The starting design was an antibody Fv modelled against a bacterial DNA polymerase, possibly just one domain of it. Its VH loops lay mostly along a target helix and the neighbouring strand, while CDR-L1 reached into an aromatic patch beside a cluster of acidic residues.

Target sequence: MKPSEALALKRDQLAAIVARYPTTNLRVYGSVVHGKDQDNEELDLLVDALPGATLFHLGGLYNDLEELLGVPVCLLTPPEVPIKYRSQVLAEARPV

Starting design: VH: QVQLVQSGAEVKKPGASVKVSCKASGYTFTIYNIHWVRQAPGQGLEWMGRINSGVGLIKYAPRLQDRVTMTRDTSTSTVYMELSSLRSEDTAVYYCARSYQHHMDYWGQGTTVTVSS VL: DVVMTQSPLSLPVTLGQPASISCKSSQSNPYPWRDLPLNWFQQRPGQSPRRLIYEVSNRDSGVPDRFSGSGSGTDFTLKISRVEAEDVGVYYCMQVHRVLFTFGQGTRLEIK

Structure prediction before any mutation:
Amino acid sequence: MKPSEALALKRDQLAAIVARYPTTNLRVYGSVVHGKDQDNEELDLLVDALPGATLFHLGGLYNDLEELLGVPVCLLTPPEVPIKYRSQVLAEARPV
Amino acid sequence: QVQLVQSGAEVKKPGASVKVSCKASGYTFTIYNIHWVRQAPGQGLEWMGRINSGVGLIKYAPRLQDRVTMTRDTSTSTVYMELSSLRSEDTAVYYCARSYQHHMDYWGQGTTVTVSS
Amino acid sequence: DVVMTQSPLSLPVTLGQPASISCKSSQSNPYPWRDLPLNWFQQRPGQSPRRLIYEVSNRDSGVPDRFSGSGSGTDFTLKISRVEAEDVGVYYCMQVHRVLFTFGQGTRLEIK
Repeated sequence: MKPSEALALKRDQLAAIVARYPTTNLRVYGSVVHGKDQDNEELDLLVDALPGATLFHLGGLYNDLEELLGVPVCLLTPPEVPIKYRSQVLAEARPV
Repeated sequence: QVQLVQSGAEVKKPGASVKVSCKASGYTFTIYNIHWVRQAPGQGLEWMGRINSGVGLIKYAPRLQDRVTMTRDTSTSTVYMELSSLRSEDTAVYYCARSYQHHMDYWGQGTTVTVSS
Repeated sequence: DVVMTQSPLSLPVTLGQPASISCKSSQSNPYPWRDLPLNWFQQRPGQSPRRLIYEVSNRDSGVPDRFSGSGSGTDFTLKISRVEAEDVGVYYCMQVHRVLFTFGQGTRLEIK
């Protein structure tokens, strides 16, 4: 299954999962937004950490997203995106 | 302290299977991945695959995918790697290594597996 | 298939002198914005590997500042500004391509 197909199937459930954690503004970027995603590819997701978010919260969100979507996920916050690519990633990211 | 403690050395005959364990401590086991990497005598590192310790989602290296099985037990914070249909070229030190997503950081002490007739 | 090629494979160095290790990827990383485009690991004799450098140029905790990483695209370099006796070992680069982790073949650093 392509990451884009997994997102489409589960899109209505994502907001509730994000709300379980001190996080907001889940976005997709990378191959999905360029229409180039392939089977067995990771889904690139970006999320904002709210005050009080810890590694345990972000790890929990990561796990809940992988479980729901059934595809490998790469979940970053903007500071975790390498500085060289951060502007590009933030500009191309789209709300899920 | 993050620690990954692996099971002891194994000696096996060709055609047998081996199962190596990796017990994690000092961190939240379920939010990290565990990788298996092997090193034949005098050779470099070969990535074998990884398992998400919390969810159990696995990726195997294509060259090994028909012979390797990875499992985990969250109640004991332990990951297992089983390699079947052993050959002499499977003689190696087998390492487990932790990652946060792609960020590989801590390694176990290694487990020597010797395959000889 | 992605291949990571290191050079040199054997690197004899005089104590106190600089050392430089090259790592080249056979393909551009299609996901360069992920946090592991290139890492460096050190394996001292008889020990497990340890991480030295992550995300091309960031030193891991406890790694001396004589180690530095650089590079982009397909070409990356690990430098040791002044080699010490404890630096003896094998150095590996590693890159992630589409969930697959690929190591270079290693560079053995020795004191001559």

Numbering runs sequentially along each chain rather than by an antibody scheme. Binder residues are marked VH or VL, and unmarked residues are the target's. On the helix, VH Ile31 rested against Phe56 and Gly59, and VH Asn52 hydrogen bonded to Asn63 and Glu66. VH Gln101 reached the strand backbone at Leu75. VL Trp33 sat among Tyr29, Gly30, Tyr85 and Val89, and VL Arg34 formed salt bridges with Glu42 and Asp44. All structures and outcomes here are a computational model's predictions, not laboratory measurements. Each trial was compared with the parent sequence, meaning the best design up to that point.

Trial 1, VH p.Asn52Asp in CDR-H2, gave a much poorer predicted binder. The amide had bonded to both Asn63 and Glu66, whereas the variant could not be placed reliably on the target. Aspartate has nearly the same shape, but it gives up the hydrogen bond donor and would probably repel Glu66.

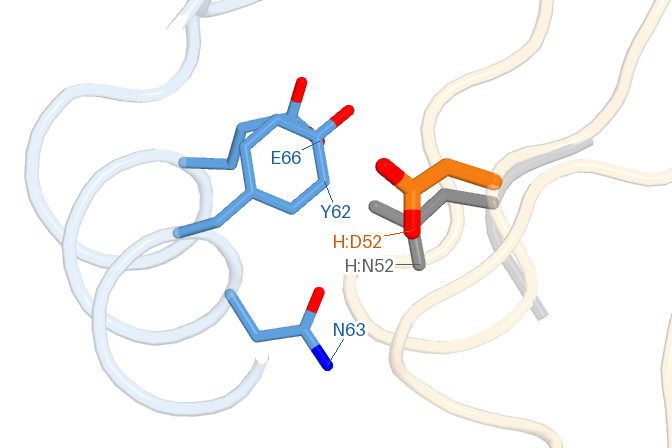
VH p.Asn52Asp laid onto the parent's pose, with the old side chain gray, the new one orange, and target Tyr62, Asn63 and Glu66 blue. Throughout, dashed lines are the polar contacts of just the one model drawn; the text goes by what most predictions agree on, which may be fewer bonds.

In trial 2, VH p.Val55Tyr also produced a much poorer predicted binder. This CDR-H2 valine had fitted against Asn63 and Glu67 on the helix. No dependable pose emerged with tyrosine, so crowding by the large ring was only a plausible explanation.

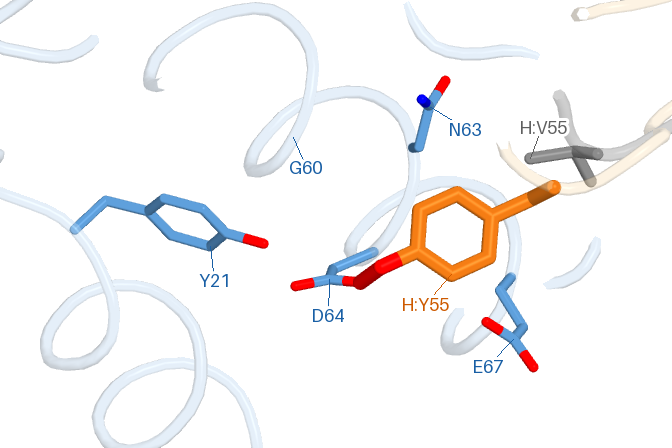
VH p.Val55Tyr with target Tyr21, Asn63, Asp64 and Glu67.

Trial 3, VH p.Asn52Arg, yielded a comparable predicted binder and was not kept. Arginine preserved the hydrogen bond to Asn63, lay against Tyr62 and made a salt bridge with Glu66, while the backbone of VL Pro32 gained a bond to Gln88. Together with trial 1, this suggested that the position needed a donor, with little extra reward for positive charge.

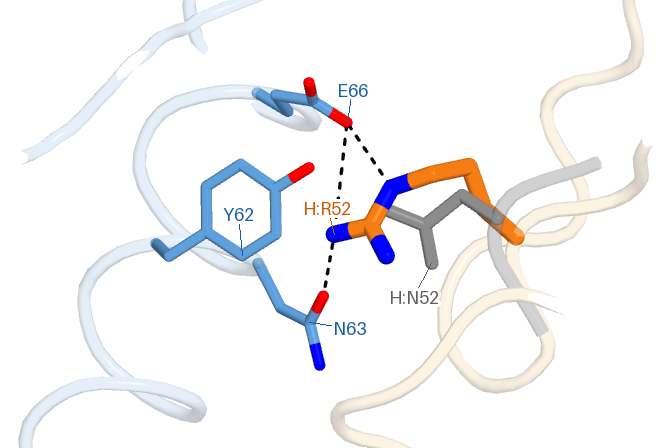
VH p.Asn52Arg with target Tyr62, Asn63 and Glu66.

With VH p.Ile31Thr in CDR-H1, trial 4 was a poorer predicted binder. Threonine touched Phe56 and Gly59 just as isoleucine had, so the partners alone did not explain the drop. A smaller, more polar side chain may have covered this nonpolar stretch of helix less well.

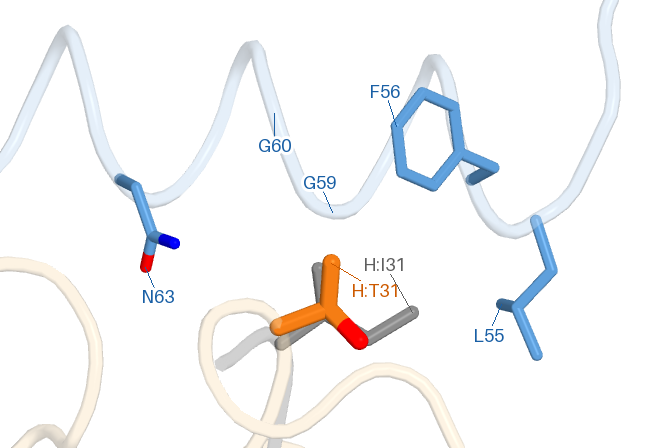
VH p.Ile31Thr with target Leu55, Phe56 and Gly59.

Trial 5 combined VH p.Asn33Asp/p.His102Ala and was a much poorer predicted binder. VH Asn33 had only grazed Tyr62, while VH His102 in CDR-H3 had leaned on Glu42 and hydrogen bonded to it. The variant had no trustworthy placement. Losing the histidine, adding an acid against an acidic surface, or both could have been responsible.

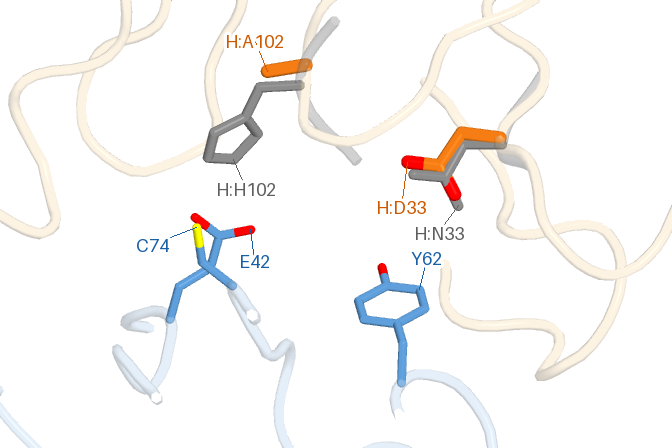
VH p.Asn33Asp/p.His102Ala laid onto the parent's pose, with target Glu42, Tyr62 and Cys74.

Trial 6, VH p.Lys59His in CDR-H2, was about as good a predicted binder as the parent sequence, which stayed in place. Histidine took over the lysine's contact with Pro72, and the VL Pro32 backbone bond to Gln88 appeared again. A full positive charge seemed dispensable here.

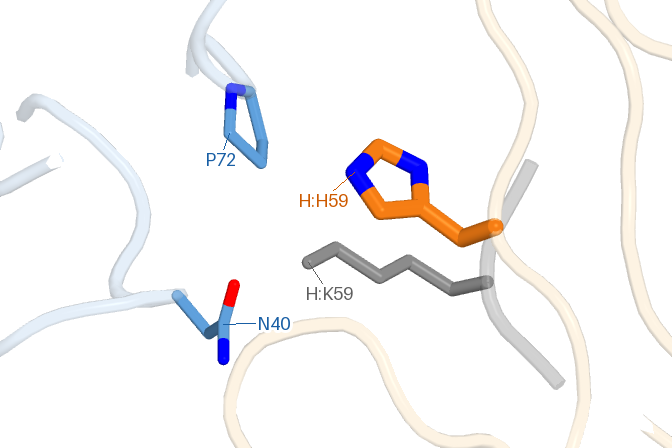
VH p.Lys59His with target Asn40 and Pro72.

In trial 7, VH p.Ile31Thr/p.Leu57Asn made a poorer predicted binder. The threonine kept Gly59 but lost Phe56, and the asparagine traded leucine's packing against Pro72 for a hydrogen bond to Glu66. VL Pro32 again bonded to Gln88. Since the threonine change had been unfavorable alone, the new bonds evidently did not rescue it.

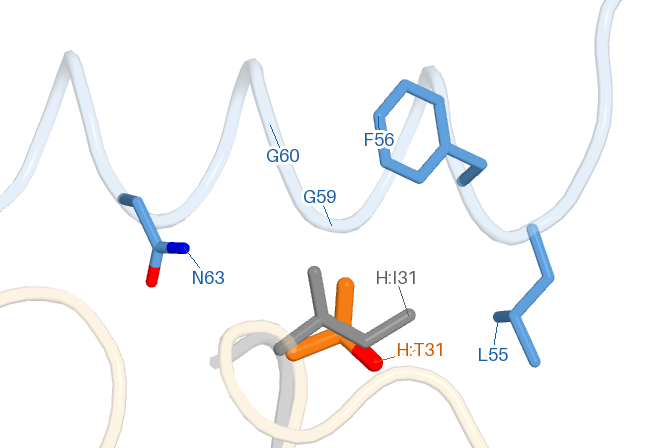
VH p.Ile31Thr in trial 7, with target Phe56, Gly59 and Asn63.

Trial 8, VH p.Val55Thr, gave a better predicted binder and became the parent sequence. Valine had contacted Asn63 and Glu67, whereas threonine contacted only Asn63. It keeps valine's compact, branched shape while replacing a methyl with a hydroxyl, which may have suited this polar part of the helix, although no new hydrogen bond accounted for the gain.

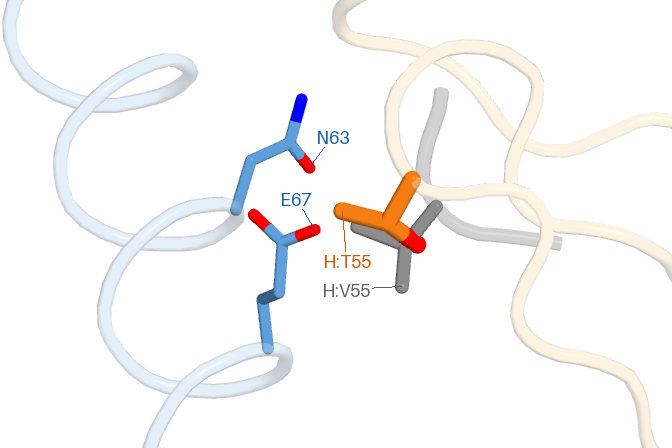
VH p.Val55Thr with target Asn63 and Glu67.

Trial 9, VH p.Ile31Val/p.Gln101His, was a much poorer predicted binder. In the new parent sequence VH Ile31 lay against Leu55 and Gly59, but the shorter valine merely brushed the helix. In CDR-H3, histidine touched Leu76 in place of glutamine's Tyr62 packing and Leu75 backbone bond. Either loss could have mattered, and a new salt bridge from VH Arg50 to Glu66 did not compensate.

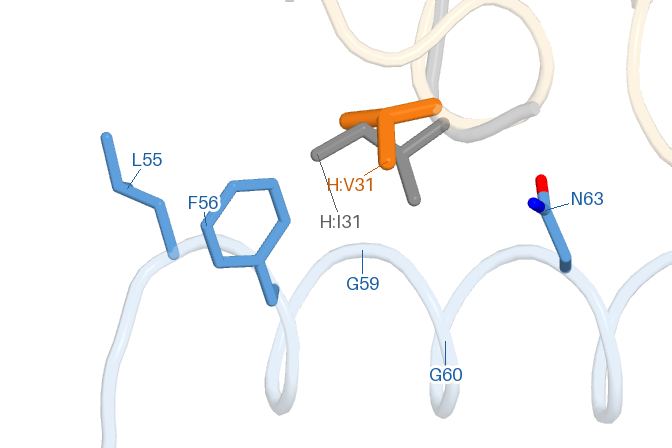
VH p.Ile31Val with target Leu55, Phe56, Gly59 and Asn63.

Trial 10 paired VH p.Thr55Arg/VL p.Trp33Tyr, and the result was a much poorer predicted binder. Arginine retained the Asn63 contact and added salt bridges to Asp64 and Glu67. Tyrosine kept Gly30 but lost the tryptophan's Tyr29 packing and Asp44 hydrogen bond, bonding instead to His34 and Glu92. The added polar contacts looked attractive, but exposed ones often gain little over contact with water. Neither change could be blamed separately.

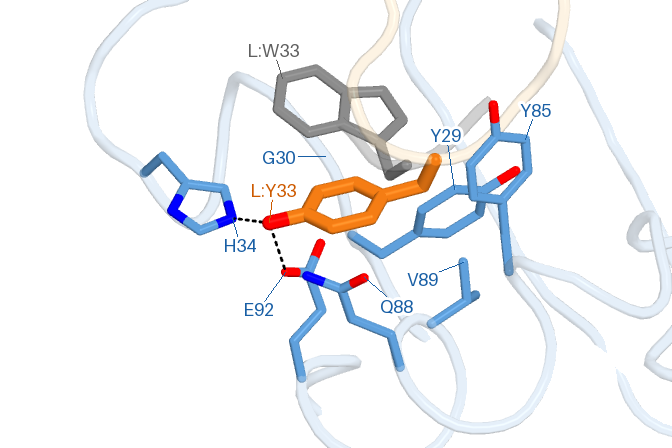
VL p.Trp33Tyr with target Tyr29, Gly30, His34 and Glu92.

In trial 11, VL p.Trp33Phe alone was a poorer predicted binder. Phenylalanine nestled among Tyr29, Leu76, Pro82, Tyr85 and Val89, but the Gly30 contact and Asp44 bond were gone. The patch could accommodate another aromatic ring, yet it apparently preferred the indole's larger surface or its NH donor.

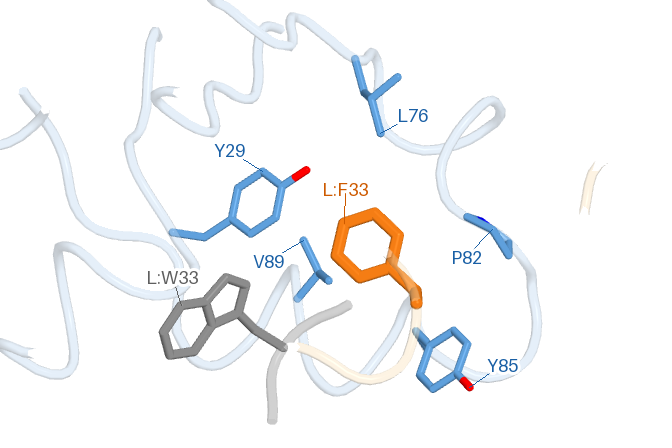
VL p.Trp33Phe, with the parent laid onto the new pose beside target Tyr29, Leu76, Pro82, Tyr85 and Val89.

Trial 12, VH p.Lys59Asp, produced a much poorer predicted binder. In this parent sequence the lysine only skimmed Asn40, and aspartate found no consistent partner, so direct contacts did not explain so large a drop. Given that histidine had been tolerated earlier, longer-range repulsion from the acidic target surface was a reasonable guess.

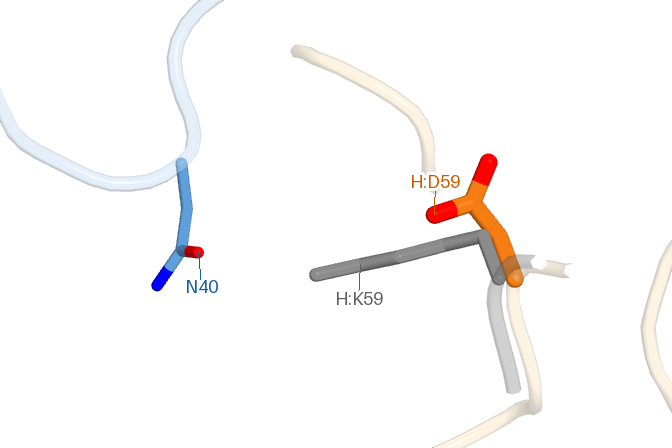
VH p.Lys59Asp with target Asn40.

With VL p.Tyr31Val/p.Arg34Asp, trial 13 was a much poorer predicted binder. Valine reached Gly30 and His34, where the tyrosine had by then lacked a stable contact. Aspartate bonded to the Ser31 backbone, but it forfeited arginine's salt bridges to Glu42 and Asp44 and put a negative charge beside Asp44. VL Arg98 also lost a hydrogen bond to Gln38. Charge reversal was the likelier cause, though it was not tested alone.

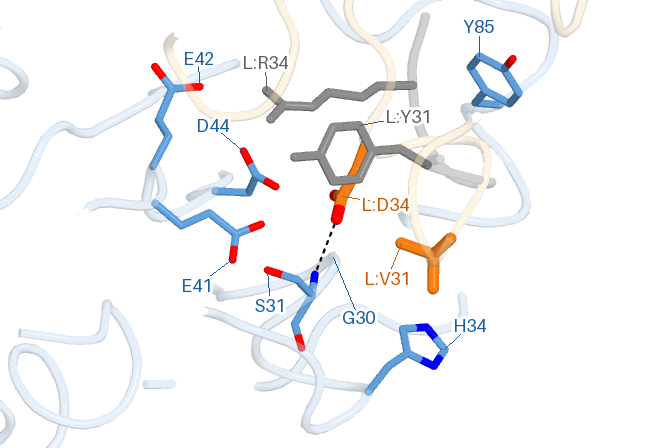
VL p.Tyr31Val/p.Arg34Asp with target Gly30, Ser31, His34, Glu42 and Asp44.

Trial 14, VH p.Leu57Glu in CDR-H2, gave a poorer predicted binder. In this parent sequence the leucine rested on Glu66, so the change replaced a packing contact with two neighbouring carboxylates that probably repelled each other. The bond from VL Arg98 to Gln38 disappeared as well.

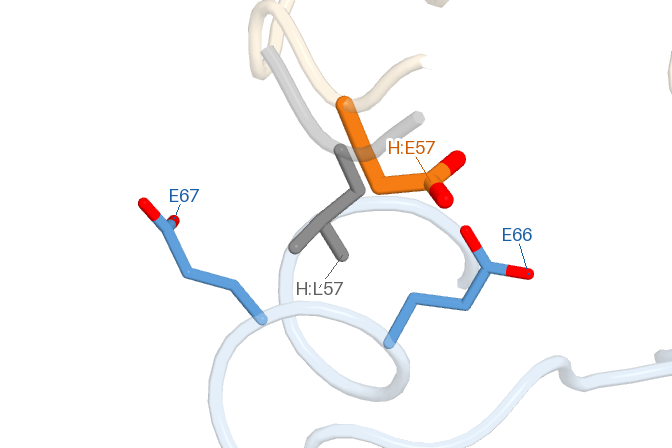
VH p.Leu57Glu with target Glu66 and Glu67.

In trial 15, VH p.Gln101Trp made a much poorer predicted binder. Tryptophan still touched Tyr62 and also lay against Leu75 and Glu80, but the hydrogen bond to the Leu75 backbone was lost. A well-placed amide at the strand seemed to be worth more than extra bulk. The salt bridge from VH Arg50 to Glu66 appeared, as in trials 9, 10 and 13, again without rescuing the design.

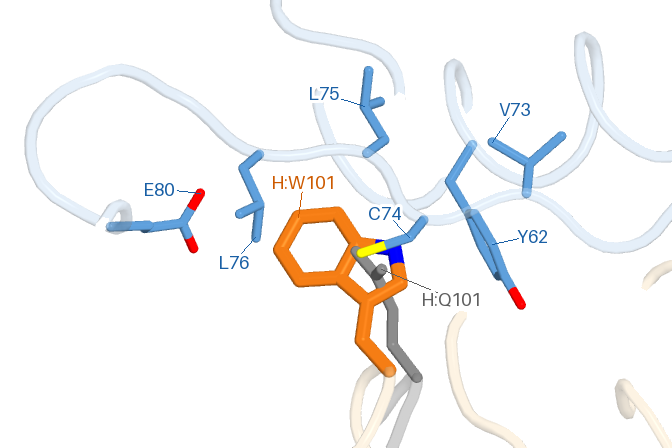
VH p.Gln101Trp with target Tyr62, Leu75 and Glu80.

Trial 16 paired VH p.Asn33Leu/VL p.Tyr31Gln and gave a better predicted binder, so both changes entered the parent sequence. Leucine only grazed Tyr62, as asparagine had. Glutamine lightly touched Ser31, Glu41 and Asp44, where tyrosine had held no lasting contact. A flexible amide may have suited that polar rim, but such faint contacts neither explained the gain nor showed which change supplied it.

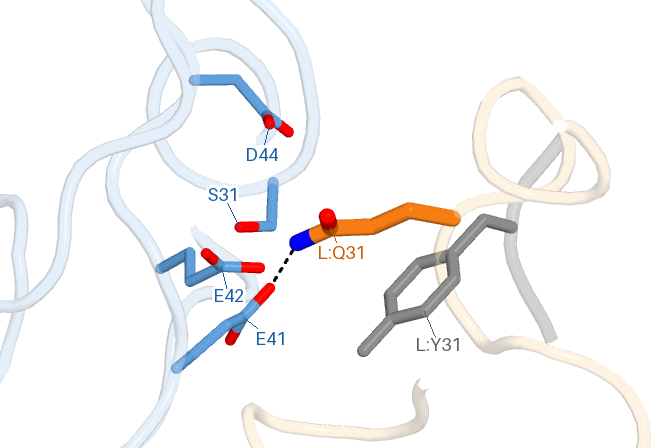
VL p.Tyr31Gln with target Ser31, Glu41, Glu42 and Asp44.

Trial 17, VL p.Pro37Leu in CDR-L1, was a better predicted binder and was carried forward. Neither proline nor leucine engaged the target consistently. However, VL Trp33 left Gly30 and gained Cys74 and Leu76, and VH His102 also reached Cys74. The benefit was presumably indirect: removing proline's backbone constraint may have let the loop seat its tryptophan against the strand.

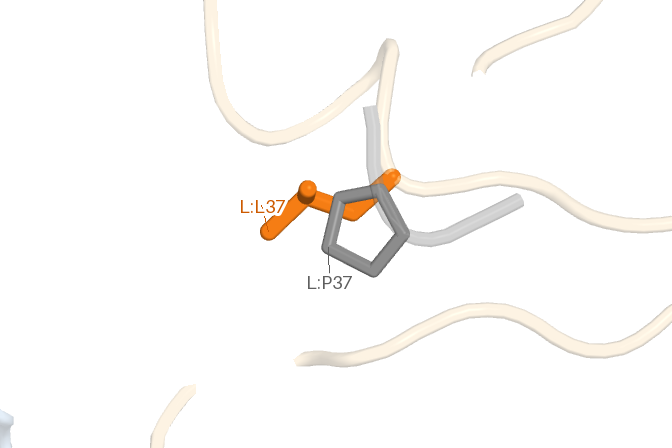
VL p.Pro37Leu, with no target residue near enough to be drawn.

In trial 18, VH p.Thr55Val gave a comparable predicted binder, so threonine stayed. Valine kept Asn63 and regained Glu67, while VH Leu57 picked up Val71 and VL Val99 picked up Glu41. Reversing trial 8 thus carried no clear cost, suggesting that threonine's advantage depended on the surrounding sequence.

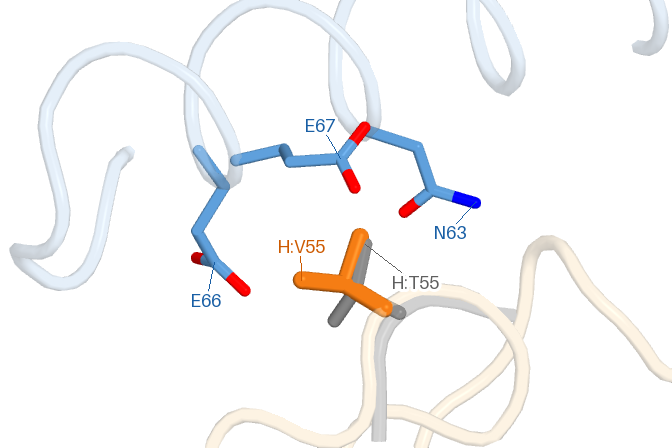
VH p.Thr55Val with target Asn63, Glu66 and Glu67.

The best design overall came from trial 17 and carried VH p.Asn33Leu/p.Val55Thr and VL p.Tyr31Gln/p.Pro37Leu. It was a much better predicted binder than the starting design, with a confidently modelled interface.

Final design: VH: QVQLVQSGAEVKKPGASVKVSCKASGYTFTIYLIHWVRQAPGQGLEWMGRINSGTGLIKYAPRLQDRVTMTRDTSTSTVYMELSSLRSEDTAVYYCARSYQHHMDYWGQGTTVTVSS VL: DVVMTQSPLSLPVTLGQPASISCKSSQSNPQPWRDLLLNWFQQRPGQSPRRLIYEVSNRDSGVPDRFSGSGSGTDFTLKISRVEAEDVGVYYCMQVHRVLFTFGQGTRLEIK

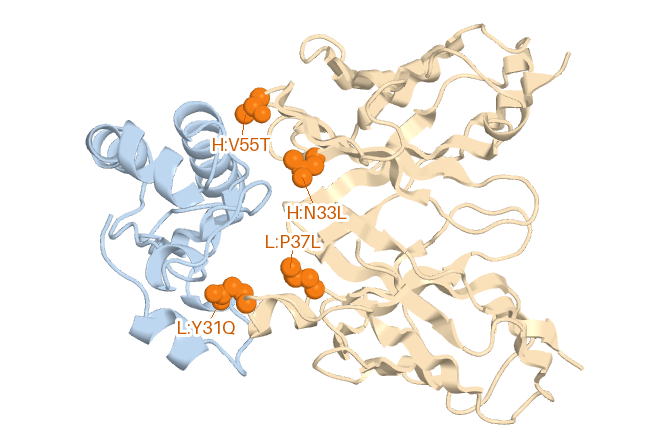
The whole final complex, with the target pale blue, the binder pale orange, and side chains that differ from the start as orange spheres.

Against this target, the predictions favored keeping the main contacts and adjusting their surroundings. Along the helix, that meant a sizeable hydrophobic side chain at VH 31 near Leu55 and Gly59, a donor such as asparagine or arginine at VH 52 for Asn63 and Glu66, a small branched residue at VH 55, and leucine at VH 57. At the strand, glutamine was preferred at VH 101, where it bonded to the Leu75 backbone. The aromatic patch favored tryptophan at VL 33, and the acidic cluster was met by VL Arg34 and VH His102, both changed only in pairs, along with the untested VL Arg98. Around these, the predictions favored VH Leu33 together with VL Gln31, and leucine over proline at VL 37.

The clearest thing to avoid was added negative charge, since every variant with a new aspartate or glutamate was a poorer predicted binder. The predictions also disfavored bulky residues at VH 55, rings at VH 101, and smaller side chains at VH 31 or VL 33, even when the replacement brought new contacts.